# Mutations in an antibody Fv against an RCK C-terminal domain-containing protein

The target is an RCK C-terminal domain-containing protein from Dorea formicigenerans.

Target sequence: METSDLKNTDIKEIAEVFVDKRYAGKTVGEMEETQQITIFLVLRDDLSVLPQKNTILKLNDIIIIREPDL

Starting Fv, numbered sequentially along each chain: VH: QVQLVQSGAEVKKPGASVKVSCKASGYNFIESLPHWVRQAPGQGLEWMGRIDVLLGYIPYAPRLQDRVTMTRDTSTSTVYMELSSLRSEDTAVYYCARLINGGDPRSYWGQGTTVTVSS VL: DVVMTQSPLSLPVTLGQPASISCKSSQSLVRSIASYNLNWFQQRPGQSPRRLIYEASNRVSGVPDRFSGSGSGTDFTLKISRVEAEDVGVYYCMQSLSILLTFGQGTRLEIK

The two are predicted to dock like this:
């Protein structure tokens, strides 16, 4: 994912959400495919993590996502 | 240990601009998402916008987007909010805040900066 | 804009009694990954706000267990099971459905 994709996204489709226990331990790739979302950034322990498909999400990470069709 | 320290009170006339600073310490500033929130006397909280420092993305509240500019200086770990064309209804306490902490849902707020707009 | 409406705006409560604050959103706060996208903040007199509840029902660490949040969709509630003197202040809900955050008007809780 490239940062330019975020800038070209309708702001109403962009959200910041906490990763709960249902999704902790899943990879970014799994989440994007199963939940039909794009993950732009993972926020963890005061650090921003640029996601790759194999990046593993942890409980109470905050993810900046695109969720179309809201 | 997270601290957000804001610049001092300001008195301005209508039509002027004000620039409030917020110096961060105790965390990695470059990968932070500082927010600005204001509160008029006796009124509720109003979100103004935030800076996604890493992404270069600065969403502003639609009501203020034509008058507010947010910037940062990474060498001093400081964020700025500038509000132009001031009106009396802009009289408020302005807070910088860290609402996104990844792994820790606590919020961290500056002490507030009082801006008074009077003729 | 997502409009957040709180009731009551003023809530006088007897010490030791329960309090309940309602927050309603102008649209559903549900996303596909099942977040509730609702937060509760407390602002004590003369202080900066602090978050009490995230994701509708999760207490932030250090928040007393007499505070609880519930609800989903458009209707949310903050409850204080037994009001203490330190609970005086203004309570705000805030939606985080999108990055364009909005707060409710606030509910002023006072001891009568």

All structures and effects on binding described here are computed, not measured.

## Heavy-chain G102H

Heavy-chain G102H is predicted to be harmful, so the starting design remains the baseline. This CDR-H3 glycine forms a backbone-to-backbone hydrogen bond with target D45. The variant cannot be placed reliably on the target, but a histidine ring may crowd this close approach or change the shape of the loop.

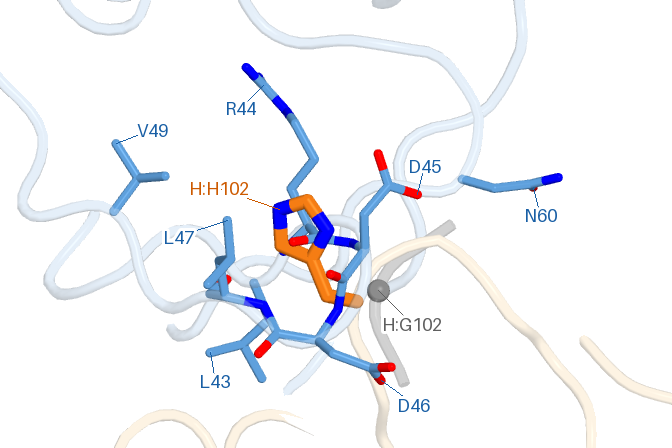
Heavy-chain G102H overlaid on the baseline pose near target D45 and D46, with the old residue in gray, the new in orange and the target in blue. Only one of the repeated predictions is pictured each time, with dashes for its possible hydrogen bonds; only those that persist from model to model count as bonds in the text.

## Heavy-chain R98G and light-chain A34E

With heavy-chain R98G and light-chain A34E, the modelled interface deteriorates, and neither mutation is kept. Glycine removes the CDR-H3 arginine that forms a salt bridge with target D46, while glutamate adds charge at a CDR-L1 position with no consistent target contact. The resulting pose is uncertain, and either change could be responsible.

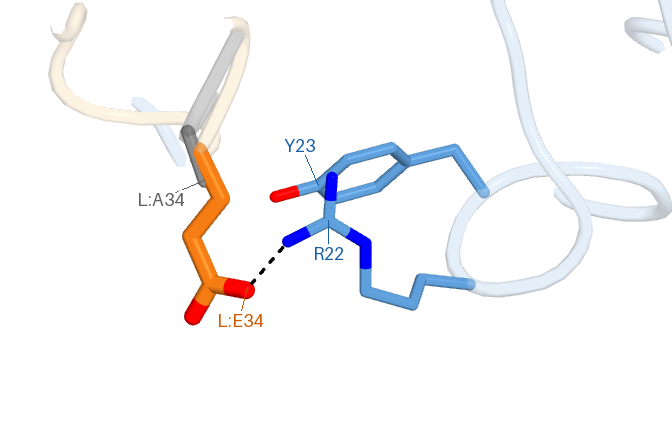
Light-chain A34E beside target R22 and Y23.

## Heavy-chain L33H and I100M

The variant carrying heavy-chain L33H and I100M is less likely to bind, by the model, and is set aside. In the baseline, L33 of CDR-H1 rests against target L43, and I100 of CDR-H3 against target E16 and I62. A polar ring and a flexible methionine may fit less well than these branched side chains, though there is no dependable structure to confirm it.

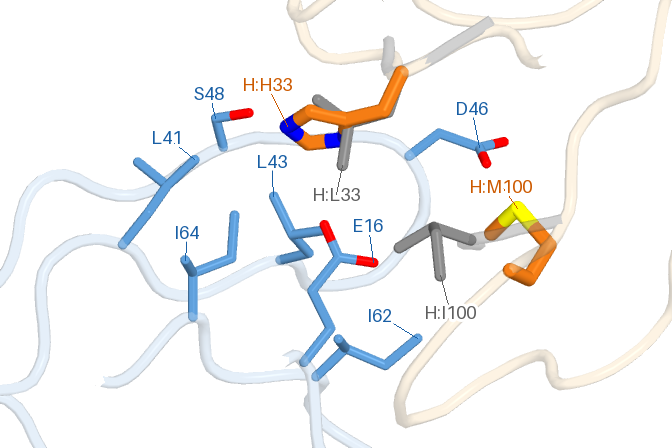
Heavy-chain L33H and I100M overlaid on the baseline pose near target E16, L43 and I62.

## Light-chain I99N

Light-chain I99N is predicted to be harmless but offers no advantage, so isoleucine stays. This CDR-L3 residue touches target I11, I14, A15 and E16. Asparagine retains the contacts with I11 and I14, including a backbone hydrogen bond to I14, while heavy-chain P105 loses contact with target F18. The backbone bond requires no particular side chain, which may explain the tolerance.

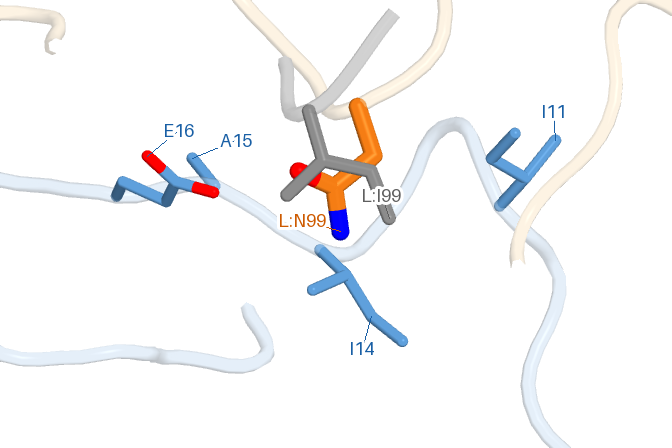
Light-chain I99N with target I11, I14, A15 and E16.

## Heavy-chain N101Y

The modelled interface improves with heavy-chain N101Y, which joins the baseline. The CDR-H3 asparagine only grazes target D46 and I62, and the tyrosine finds no steady partner. Heavy-chain N28 gains contact with target D46, but heavy-chain L33, R98 and I100 lose their interactions with target L43, D46 and E16, respectively. These contacts do not explain the gain.

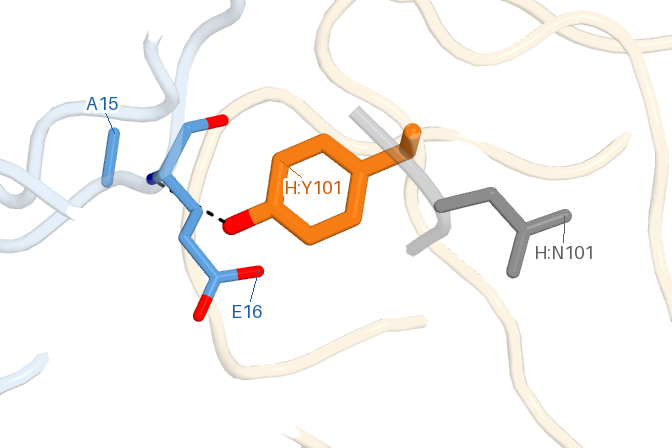
Heavy-chain N101Y, with the previous binder overlaid on the new pose and target A15 and E16 shown.

## Heavy-chain L55I and light-chain I33D

Together, heavy-chain L55I and light-chain I33D are predicted to be very harmful, and the baseline stands. Heavy-chain L55, in CDR-H2, touches target L41. Light-chain I33, in CDR-L1, sits in a largely hydrophobic patch formed by target V17, Y23, M31, Q35 and I65. Burying a charged aspartate there is probably costlier than exchanging leucine for its isomer, but the variant has no reliable pose and the mutations are not tested separately.

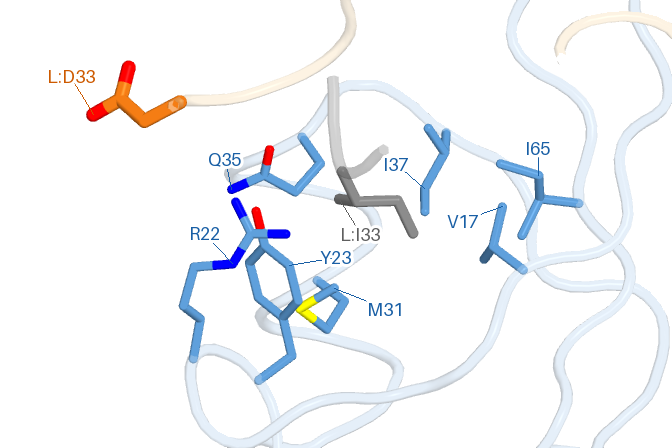
Light-chain I33D overlaid on the baseline pose among target V17, Y23, M31, Q35 and I65.

## Light-chain L97R

Light-chain L97R makes this baseline much less likely to bind, by the model, and is not adopted. The CDR-L3 leucine only brushes target A15 and L70, so lost packing hardly accounts for so large an effect. With no trustworthy pose for the variant, the cause is unclear.

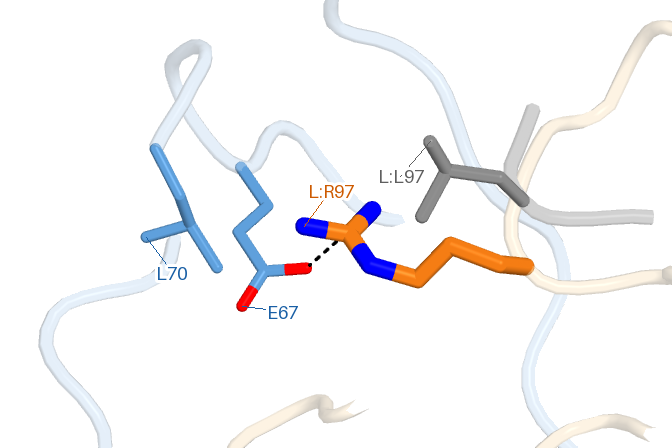
Light-chain L97R near target E67 and L70.

## Heavy-chain E31R and light-chain R31A

The modelled interface deteriorates sharply with heavy-chain E31R and light-chain R31A, and both are dropped. Heavy-chain E31, in CDR-H1, lies against target L47 and hydrogen-bonds to S48. Light-chain R31, in CDR-L1, forms a salt bridge with target E67 and a hydrogen bond to the backbone of K12. The new arrangement is uncertain, but charge reversal could disturb the first site, and alanine cannot supply the arginine's bonds at the second.

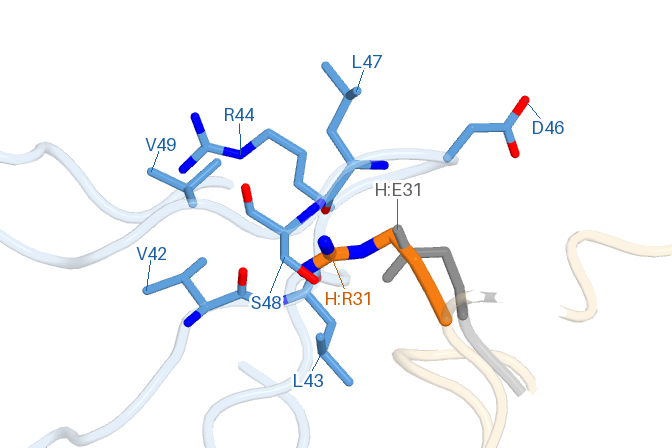
Heavy-chain E31R overlaid on the baseline pose near target L47 and S48.

## Heavy-chain G103S and light-chain R31K

Combining heavy-chain G103S with light-chain R31K is predicted to be strongly harmful, leaving the baseline unchanged. The CDR-H3 glycine makes only glancing contact with target F18 here. Lysine preserves the light-chain charge but lacks arginine's branched tip, so it may be unable to engage target E67 and K12 together. This remains an inference, since two residues change and no convincing pose emerges.

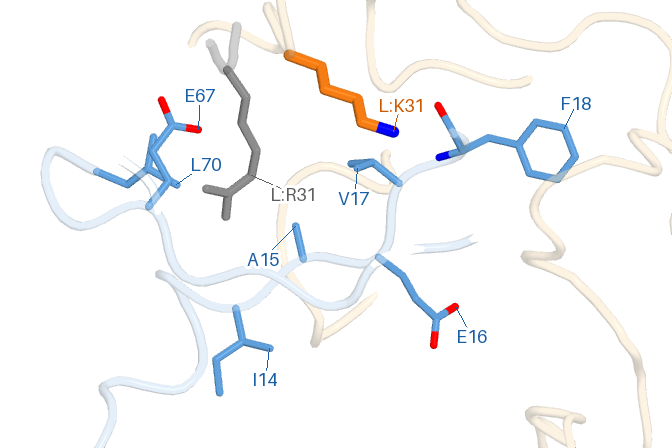
Light-chain R31K overlaid on the baseline pose near target A15, E67 and L70.

## Heavy-chain D52F and light-chain S32Y

With heavy-chain D52F and light-chain S32Y, the modelled interface improves, and both are carried forward. In CDR-H2, an aspartate that scarcely reaches target I64 becomes a phenylalanine packed against L41 and I64, a natural match for these nonpolar residues. In CDR-L1, tyrosine gives up serine's hydrogen bonds to target E67, keeps one to the Q35 backbone, and lies against Q35, I37 and P68.

The pose also shifts: heavy-chain E31 gains backbone hydrogen bonds with target S48, while light-chain R31 loses its bond to target K12. Added aromatic packing plausibly drives the gain, although neither mutation can be credited alone.

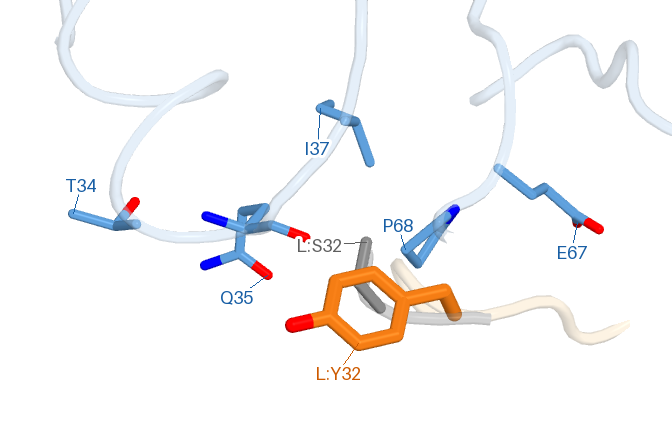
Light-chain S32Y with target Q35, I37, E67 and P68.

## Light-chain I33Q and I99A

The variant with light-chain I33Q and I99A is far less likely to bind, by the model, and is discarded. Glutamine trades packing against target V17, Y23, Q35 and I37 for a hydrogen bond to R22. Alanine still touches target I14 but loses I11 and E16. The earlier tolerance of light-chain I99N points toward position 33 as the larger loss, although asparagine retains the target I11 contact and alanine does not.

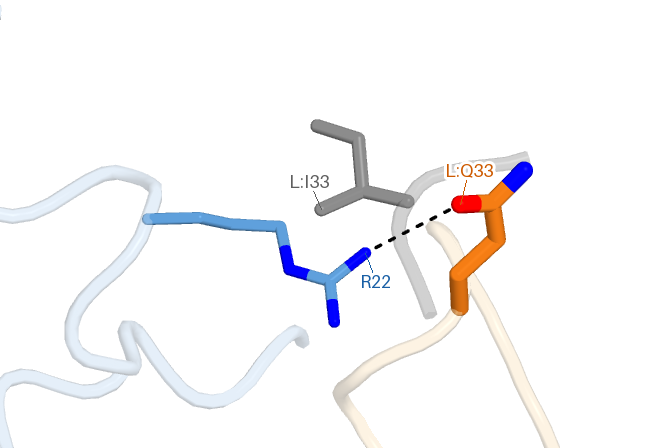
Light-chain I33Q near target R22, with the previous binder overlaid on the new pose.

## Heavy-chain R98Y

Heavy-chain R98Y is predicted to be harmful, so arginine stays. In the current baseline it again forms a salt bridge with target D46, whereas tyrosine makes no stable contact. New contacts from heavy-chain Y27 to target D46 apparently fail to compensate. The charge pair seems useful in this pose, though the heavy-chain N101Y variant improves without it.

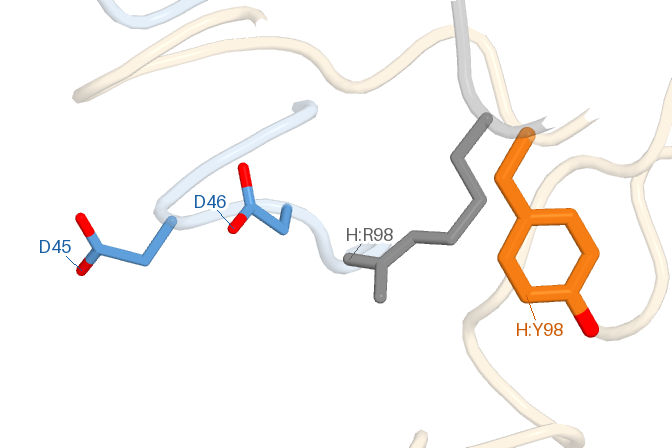
Heavy-chain R98Y near target D45 and D46.

## Heavy-chain G103Y

Heavy-chain G103Y leaves predicted binding about the same and is not retained. In this baseline, glycine hydrogen-bonds to target N60, backbone to backbone, while tyrosine only skims D45 and N60. A new contact between heavy-chain Y101 and target I62 may help offset the lost bond.

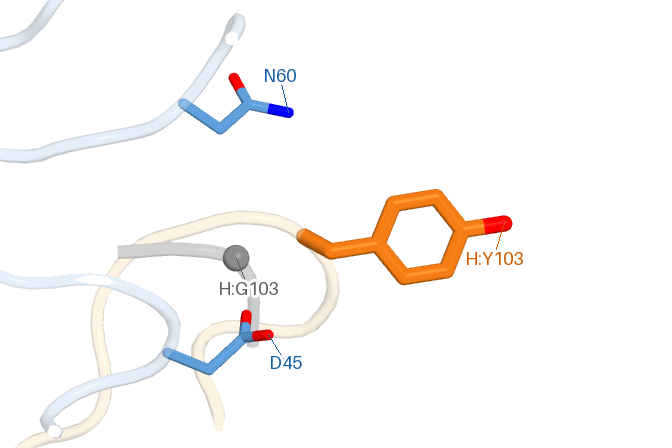
Heavy-chain G103Y beside target D45 and N60.

## Light-chain L97R with heavy-chain F52 and light-chain Y32 present

On the current baseline, light-chain L97R greatly improves the modelled interface and is kept. Leucine here already shares a backbone hydrogen bond with target E16. Arginine preserves it, bonds to that backbone through its side chain as well, and forms a salt bridge with target E67. Nearby, light-chain Y32 and I33 gain contacts with target E67, and light-chain R31 recovers its bond to target K12.

The same mutation is predicted to be very harmful before heavy-chain D52F and light-chain S32Y are introduced. The pose shift accompanying that pair may bring arginine within reach of partners for its charge.

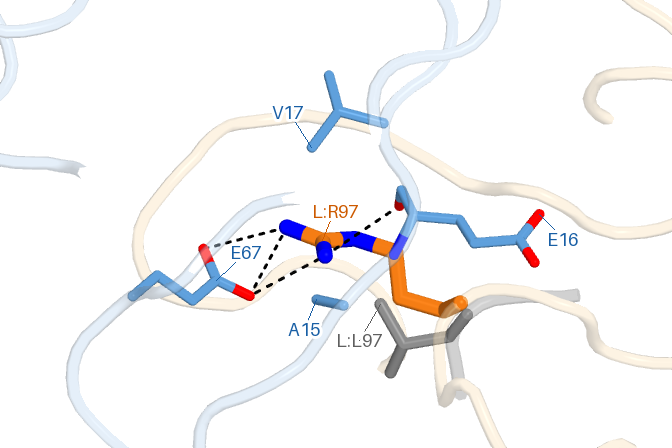
Light-chain L97R with target A15, E16, V17 and E67.

## Heavy-chain I100L

Heavy-chain I100L is predicted to be neutral, and the baseline is unchanged. Isoleucine lightly touches target E16, L43 and I62, while leucine settles against D46. Heavy-chain N28 loses contact with target L47, and light-chain A34 loses a hydrogen bond to target R22, so gains and losses appear to balance.

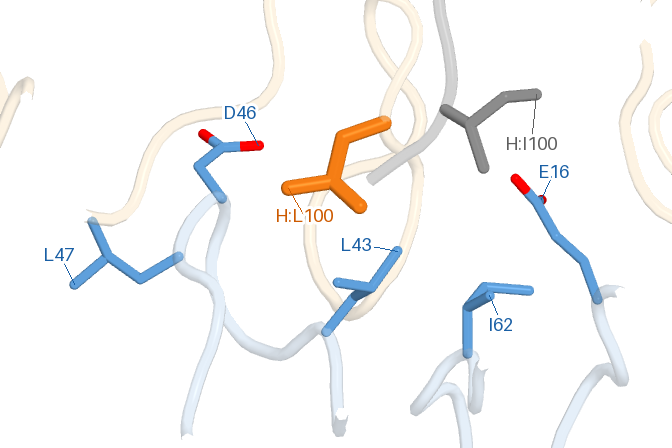
Heavy-chain I100L among target E16, L43, D46 and I62.

## Heavy-chain D52F and N101Y with light-chain S32Y and L97R

The best design carries these four mutations. Its interface is confidently predicted, and by the model it is far more likely to bind than the starting Fv.

Final sequence: VH: QVQLVQSGAEVKKPGASVKVSCKASGYNFIESLPHWVRQAPGQGLEWMGRIFVLLGYIPYAPRLQDRVTMTRDTSTSTVYMELSSLRSEDTAVYYCARLIYGGDPRSYWGQGTTVTVSS VL: DVVMTQSPLSLPVTLGQPASISCKSSQSLVRYIASYNLNWFQQRPGQSPRRLIYEASNRVSGVPDRFSGSGSGTDFTLKISRVEAEDVGVYYCMQSRSILLTFGQGTRLEIK

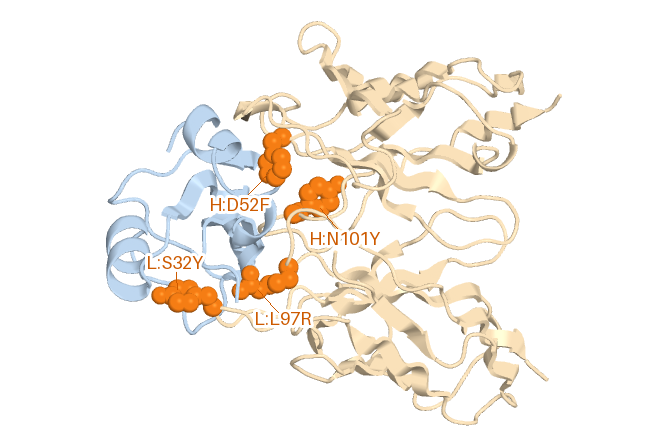
The final complex, with the target in pale blue, the binder in pale orange and the side chains that differ from the start as orange spheres.

## What the predictions favor

On the light chain, the predictions favor hydrophobic packing beside positive charge. Light-chain I33 fills the patch around target V17, Y23 and I37, and light-chain Y32 covers target Q35 and P68. Arginines at light-chain 31 and 97 pair with target E67, although R97 helps only in the design containing heavy-chain F52 and light-chain Y32.

On the heavy chain, they favor an aromatic residue at 52 against target L41 and I64, glutamate at 31 beside target S48, arginine at 98 opposite target D46, and glycine at 102 against the target backbone at D45. Tyrosine at heavy-chain 101 is also preferred, for unclear reasons. Heavy-chain 100 and 103 and light-chain 99 tolerate some substitution.

The changes to avoid are bulk at heavy-chain 102 and loss of heavy-chain R98. Paired mutations also argue, less directly, against polar residues at light-chain 33 and against replacing light-chain R31, even with lysine.